How does a small protein hold on to a helical surface where oily and charged side chains lie side by side? On this outer membrane efflux protein from Treponema putidum, leucines and isoleucines are interspersed with glutamates, lysine, arginine and neutral polar residues. A binder has to cover the hydrocarbon while leaving the polar groups with partners or access to water.

The target sequence: MLLLQAIQIRNNLKMLDEQIKNANSKIEALKLRNLEAESMYSSGYISEVECSLQKLELQEAELAYTSLRLSKIIYYLQFYNKKQL

The starting design, a 93-residue minibinder: SLKFLEKLLDLLIKMARILLDVMEEVIESGGKKSSEEIKKIVKKRFKKAYNEFVEENAEELKKDPEKREALKKVMKKMKERQEEFMEAIEKIQ

Co-folded model of the target and the binder:
Amino acid sequence: MLLLQAIQIRNNLKMLDEQIKNANSKIEALKLRNLEAESMYSSGYISEVECSLQKLELQEAELAYTSLRLSKIIYYLQFYNKKQL
Amino acid sequence: SLKFLEKLLDLLIKMARILLDVMEEVIESGGKKSSEEIKKIVKKRFKKAYNEFVEENAEELKKDPEKREALKKVMKKMKERQEEFMEAIEKIQ
Repeated sequence: MLLLQAIQIRNNLKMLDEQIKNANSKIEALKLRNLEAESMYSSGYISEVECSLQKLELQEAELAYTSLRLSKIIYYLQFYNKKQL
Repeated sequence: SLKFLEKLLDLLIKMARILLDVMEEVIESGGKKSSEEIKKIVKKRFKKAYNEFVEENAEELKKDPEKREALKKVMKKMKERQEEFMEAIEKIQ
């Protein structure tokens, strides 16, 4: 029973790590899109609203990333405290 | 405006990062902080972030009840997230 729980905990942490990696990759892609949007706005190709909407998308991705990292830490603490006896 | 929404999202991100930073500090301390100490630290840092936001945006907030209402919604959301966070901490301790 304890071995099965340890395997399940390890698998859950691994899944969260993959989700965090994917969220970070999305942030990297959106940062590039925001650099393009800022350049296009400066050149008059898009409006300030269109540029702001692109920035908001990046901000939402940053929130998702932060929420995932918080979830991992809360889950890890449940495991860590059990080990500390 | 969208510019004010950007400021609200920055505040939300900052407050969510406060929760993350506090827990990393708790882990690095070896779990020596009580849930009461953790709660105090989070509340203090949340209050500081809120006060700075209000000070920086005082004129906009005075003039526009929709912006004040939007700020209230952000603070309610972060209070709920803080409570979920503290409940998880208390179950462990």

Nothing here is measured: the structures are predicted, and every verdict on binding is inferred from them. The starting binder lays its first helix along the target, with further contacts from its third. Each mutant is made from the template, the best design so far, and its mutations are carried forward only if it improves on that template.

## M23L

Could M23L cost the binder some of its grip on the target?

No, the predicted grip stays as before. Binder M23, in the first helix, rests against target I73 and L77, and leucine keeps both contacts, while binder A88 picks up target I74. One medium-sized hydrophobic side chain appears to stand in for the other.

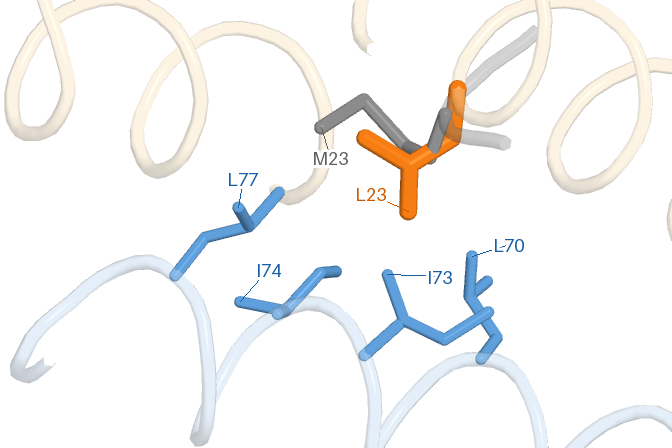
M23L beside target L70, I73, I74 and L77, with the old side chain in gray, the new one in orange and target residues in blue. In every panel, a dashed line is a polar contact in that particular model; a bond that most other predictions lack is treated as absent in the text.

## I92Q

Is I92Q a mutation to regret, as far as binding goes?

Not really; predicted binding is unchanged. Near the end of the binder's third helix, I92 leans on target L77. Glutamine does too, and also reaches target N81 in a loop. Its methylene groups probably supply enough nonpolar surface for this edge position.

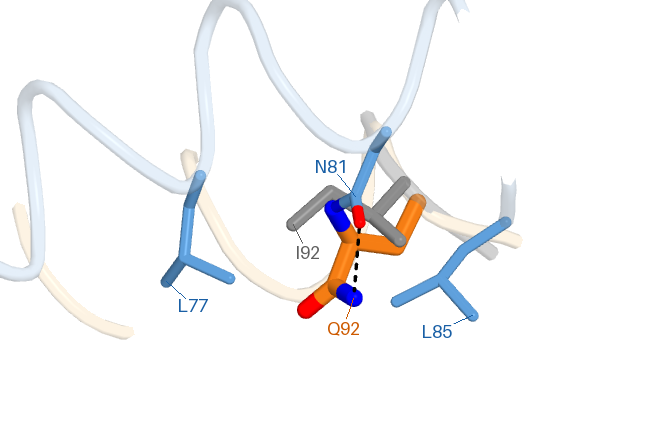
I92Q near target L77, N81 and L85, with the old binder laid onto the new pose.

## D10E

Does the binder bind the target better with D10E?

No, it is predicted to bind about the same. D10, in the binder's first helix, hydrogen-bonds to target Q59, whereas the longer glutamate only brushes it. That hydrogen bond seems to contribute little.

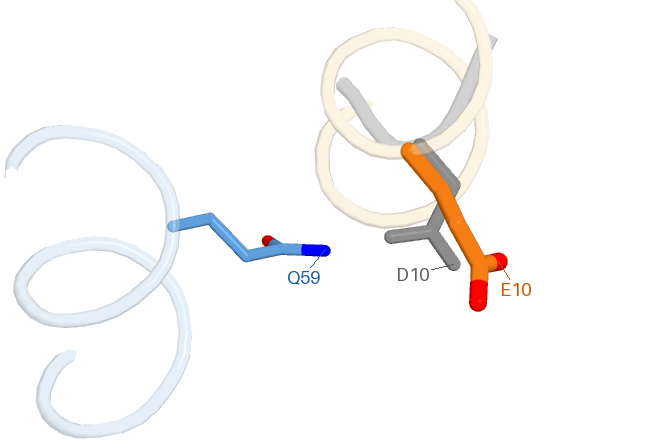
D10E next to target Q59.

## L9E

True or false: would L9E cost the binder some of its binding?

True, a great deal of predicted binding is lost. L9, in the binder's first helix, lies against target L56 and Q59. The mutant cannot be placed reliably on the target, so its contacts are unknown. A likely cause is the cost of stripping water from a carboxylate to set it against a leucine.

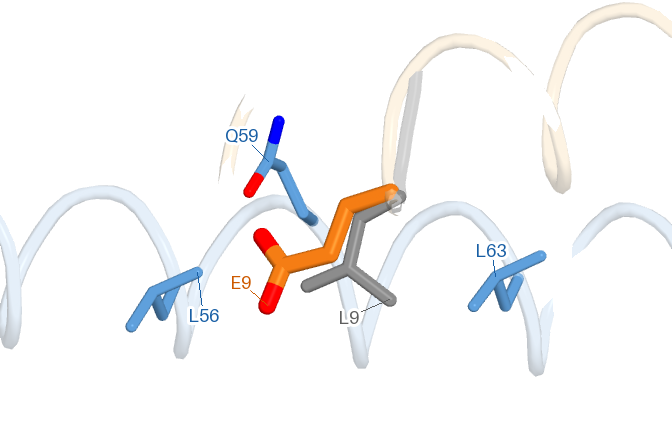
L9E laid onto the template's pose, beside target L56, Q59 and L63.

## I13L and L20M

Could I13L and L20M together weaken the binder's grip?

Yes, the predicted grip loosens. Along the binder's first helix, I13 meets target Q59 and L63, and L20 meets target R69. Both replacements remain hydrophobic, which suggests a problem of shape, but the mutant has no dependable modelled position, and this pair alone cannot show which mutation matters.

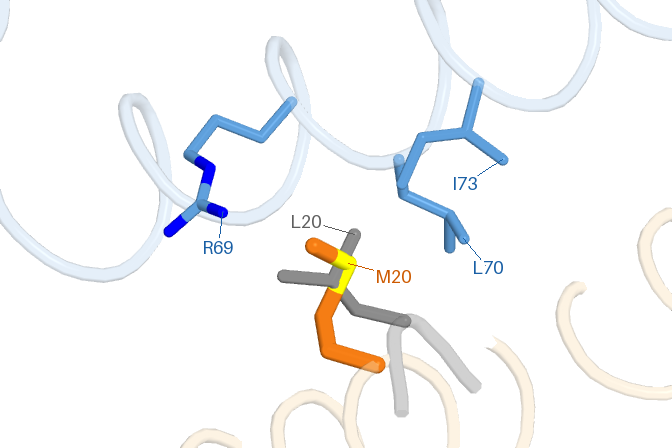
L20M among target R69, L70 and I73.

## K3E

Would ordering K3E be a cause for regret?

Probably; predicted binding gets worse. K3, at the start of the binder's first helix, lies along target E48 and forms a salt bridge with it. The mutant's placement is uncertain, but glutamate would plausibly replace that attraction with repulsion between negative charges.

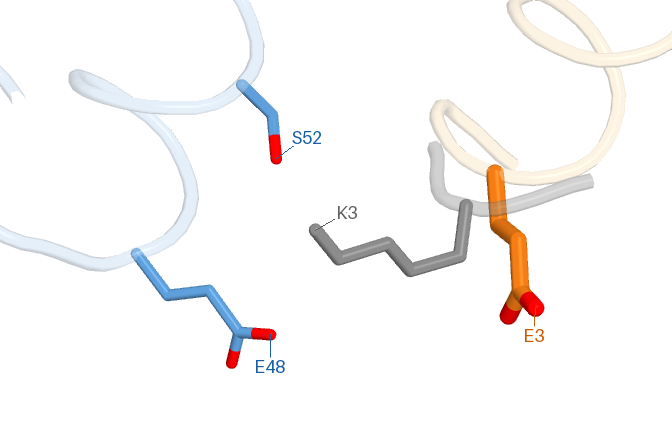
K3E beside target E48 and S52.

## L2F and L12K

Does the binder bind better with L2F and L12K?

No, computed binding is about the same. Binder L2 touches target V49, S52 and L53, and the larger phenylalanine trades S52 for L56. Farther along the first helix, lysine keeps binder L12's contact with target L63, presumably through its hydrocarbon stem. Binder E6 loses its salt bridge to target K55. These changes may each be minor, or they may cancel.

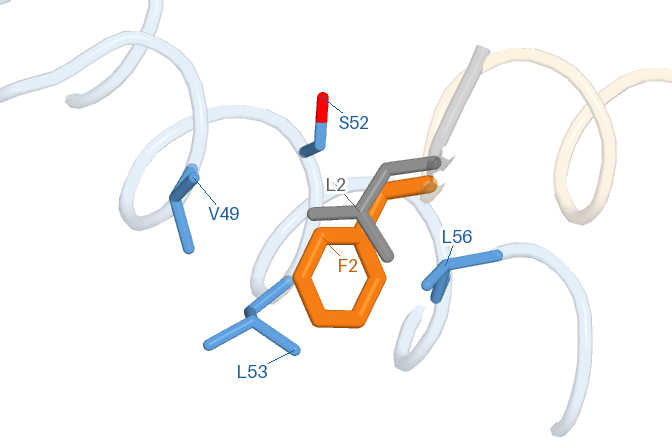
L2F among target V49, S52, L53 and L56.

## A16L

True or false: would A16L take away some binding?

False; the design gains predicted binding, and this mutant becomes the template. Midway along the binder's first helix, A16 only grazes target T66, while leucine lightly touches target L63, T66 and S67. It may fill space that alanine leaves empty. Binder R17 also moves clear of the like-charged target R69, which could help, although the salt bridge from binder E6 to target K55 disappears.

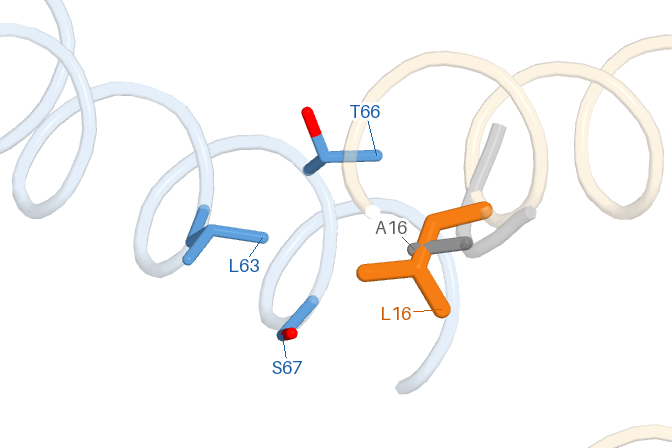
A16L facing target L63, T66 and S67.

## M23N

Could M23N loosen the binder's hold on the target?

No, the predicted hold tightens greatly, and M23N joins A16L in the template. Methionine touches target I73 and L77, while asparagine keeps only I73. Elsewhere, binder L16 settles against target T66, and the third helix brings binder R81 onto target L70 and binder A88 onto target L77. Binder L20 leaves target T66, and binder E24 loses its salt bridge to target R69.

Since leucine here made no difference in the starting design, the smaller, polar side chain may be what lets the two helices seat differently.

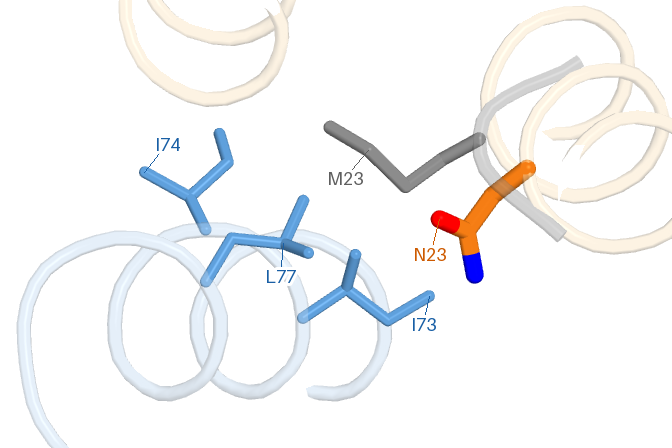
M23N beside target I73, I74 and L77.

## E6H

Is E6H a choice to regret?

Not really; modelled binding is unchanged. E6, in the binder's first helix, hydrogen-bonds with target S52 and Q59 and lies against target K55 and L56. Histidine keeps those neighbours, bonding to Q59 and the backbone of S52, so it seems to do a similar job. Binder L2 loses target V49 and binder K3 loses target E48, at no evident net cost.

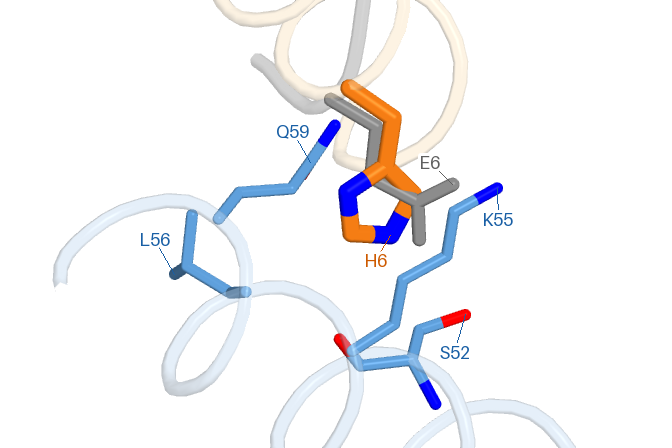
E6H among target S52, K55, L56 and Q59.

## L2A and L20A

Is binding better with L2A and L20A?

No, it is predicted to be far worse. In the template, binder L2 covers target V49, S52, L53 and L56, and binder L20 covers target R69 and L70. No trustworthy arrangement emerges for the mutant. Alanine probably leaves too little hydrophobic surface, though the loss cannot be assigned to either position.

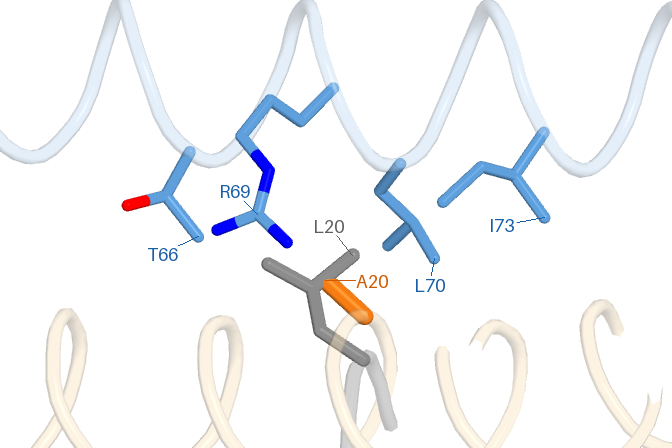
L20A near target T66, R69, L70 and I73.

## I89L

True or false: would I89L cost some binding?

False; predicted binding is retained. I89, in the binder's third helix, hardly reaches target L77, whereas leucine rests against it. The added contact brings no clear benefit, perhaps because binder A88 and I92 already cover that residue.

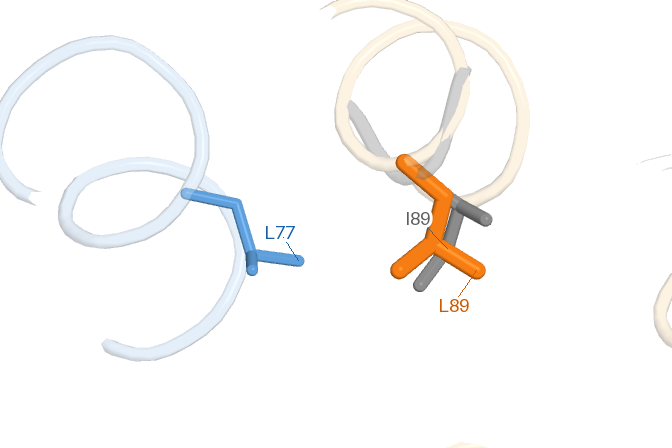
I89L next to target L77.

## I13L and A88N

Could I13L with A88N cost the binder some grip?

Yes, the predicted grip loosens sharply. Leucine at binder position 13 keeps target E62 and L63 and exchanges target Q59 for T66. Binder A88 sits against target I74 and L77, and asparagine retains only L77. A larger, polar group may suit that hydrophobic spot poorly, but this mutant does not separate the two mutations.

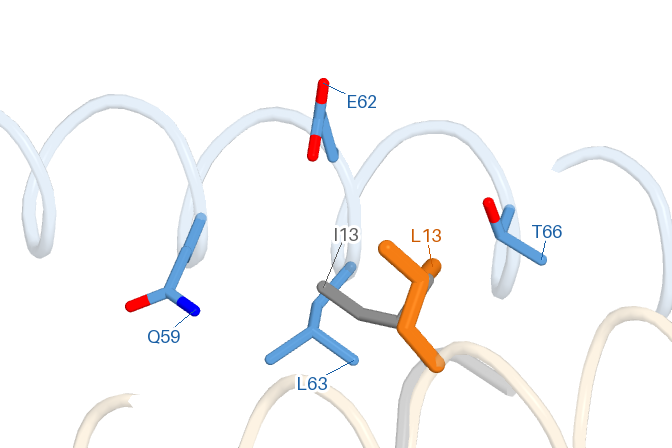
I13L among target Q59, E62, L63 and T66.

## A88I

Would A88I be a regrettable order?

Probably; predicted binding gets much worse. Isoleucine keeps alanine's contacts with target I74 and L77 and adds target Q78. However, binder R81 comes off target L70, and binder R17 ends up near the positive target R69. The likely reading is that extra bulk, even when hydrophobic, props the third helix out of position.

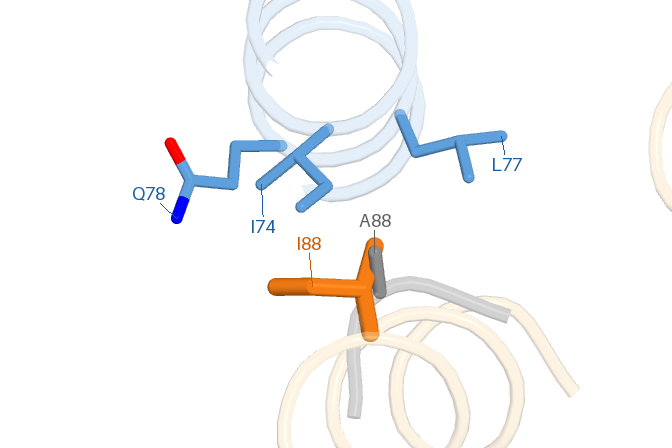
A88I facing target I74, L77 and Q78.

## K3S

Does K3S make the binder bind better?

No, predicted binding is worse. Binder K3 lies against target E48, while serine makes no lasting contact, and binder I13 also loses target Q59. With both serine and glutamate faring worse, lysine's reach and positive charge seem useful here.

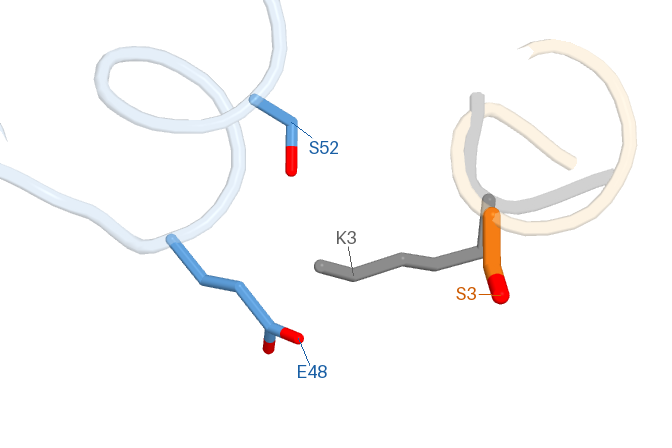
K3S near target E48 and S52.

## I13L

True or false: would I13L on its own cost binding?

False; computed binding is retained. Leucine again keeps target E62 and L63 and swaps Q59 for T66. Binder E6 regains its salt bridge to target K55, and binder L9 reaches target L63.

This points to A88N as the source of the large loss on this same template, consistent with position 88 needing to stay small. It also casts suspicion on L20M, less firmly because that pairing used the starting design.

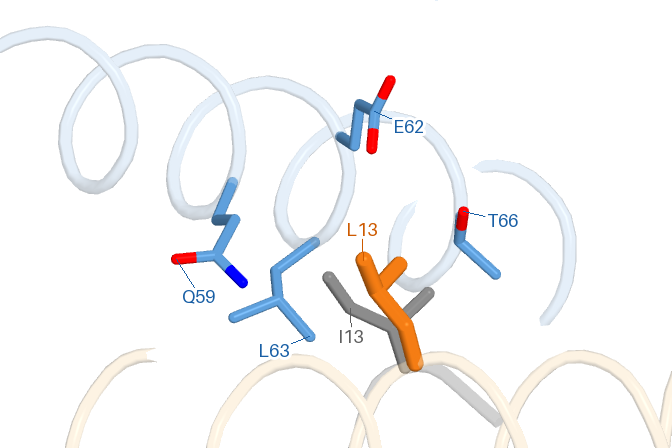
I13L beside target Q59, E62, L63 and T66.

## E6Q and L12Q

Could E6Q and L12Q cost the binder some of its hold?

No, the predicted hold tightens, and both mutations enter the template. Glutamine at binder position 6 hydrogen-bonds with target Q59 and the backbone of S52, but gives up glutamate's contacts with target K55 and L56. Binder Q12 lies against target L63 just as leucine does.

Elsewhere, binder L9 gains target E60 and binder R81 forms a hydrogen bond to target S67, while binder L2 leaves target V49 and S52 and binder K3 leaves target E48. The gain may come from a shift across the interface, since the mutated residues' own contacts do not explain it.

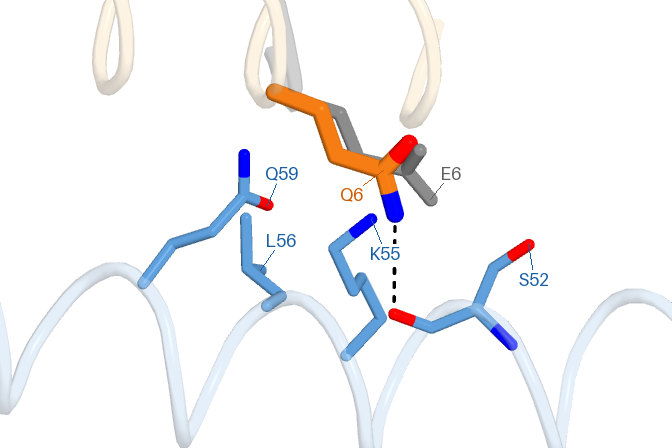
E6Q among target S52, K55, L56 and Q59.

## Q6E

Is the reversal Q6E something to regret?

Not really; predicted binding is unchanged, so the template keeps Q6. Glutamate still hydrogen-bonds with target S52 and Q59, and adds contact with target L56 and a salt bridge to target K55. Binder L2 recovers target V49 and S52, and binder I13 recovers target Q59. Because either residue serves at position 6, L12Q probably accounts for the preceding gain.

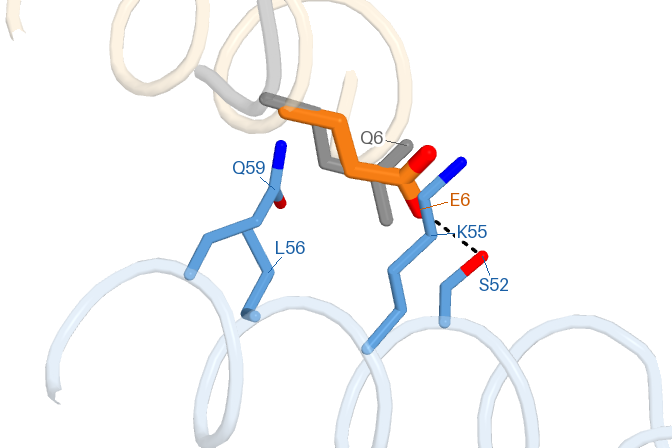
Q6E beside target S52, K55, L56 and Q59.

## R17F and K91E

Does the binder bind better with R17F and K91E?

No, modelled binding is worse. R17, in the binder's first helix, sits near the like-charged target R69, and phenylalanine removes that pairing but only skims target T66 and R69. In the third helix, binder K91 has no stable target contact, and glutamate just brushes target Q78. The contacts do not explain the loss, and neither mutation is tested alone.

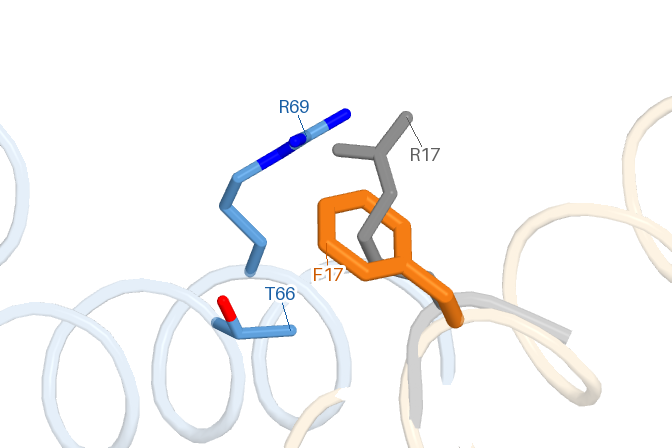
R17F near target T66 and R69.

## What does this target want from a binder?

The best design carries E6Q, L12Q, A16L and M23N, and is predicted to bind far better than the starting design, with a confidently modelled interface.

Its sequence: SLKFLQKLLDLQIKMLRILLDVNEEVIESGGKKSSEEIKKIVKKRFKKAYNEFVEENAEELKKDPEKREALKKVMKKMKERQEEFMEAIEKIQ

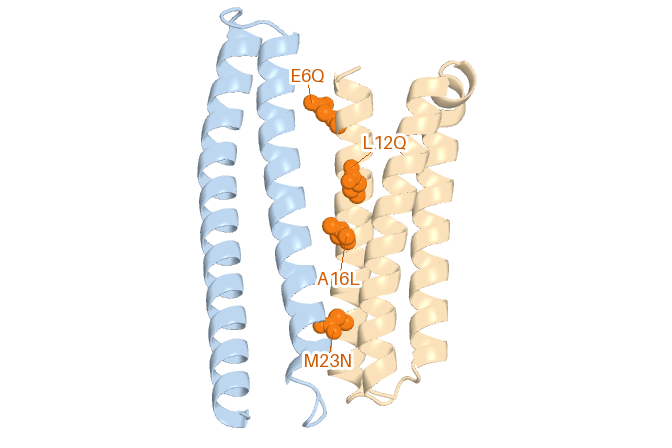
The whole final complex, with the target in pale blue, the binder in pale orange and side chains that differ from the start as orange spheres.

The predictions favor a hydrophobic stripe along the binder's first helix, where L2, L5, L9, I13, L16, L19 and L20 follow the target from L53 through L56 and L63 to L70. Leucine is preferred to alanine at binder position 16, and either leucine or isoleucine serves at 13. They disfavor a negative charge at 9 and trimming 2 and 20 together to alanine.

Around that stripe, they favor polar binder residues: asparagine at 23 against target I73, and probably glutamine at 12 against target L63. Binder position 6 accepts glutamate, glutamine or histidine, each hydrogen-bonding with target S52 and Q59. At binder position 3, lysine is preferred to serine or glutamate, even though its contact with target E48 is absent from the final model.

On the third helix, binder R81 lies against target L70 and hydrogen-bonds to target S67 and S71, while binder A88 and I92 cover target L77. Binder positions 89 and 92 tolerate the replacements tried. At 88, the predictions favor keeping alanine and avoiding bulk, even where a larger side chain would touch more of the target.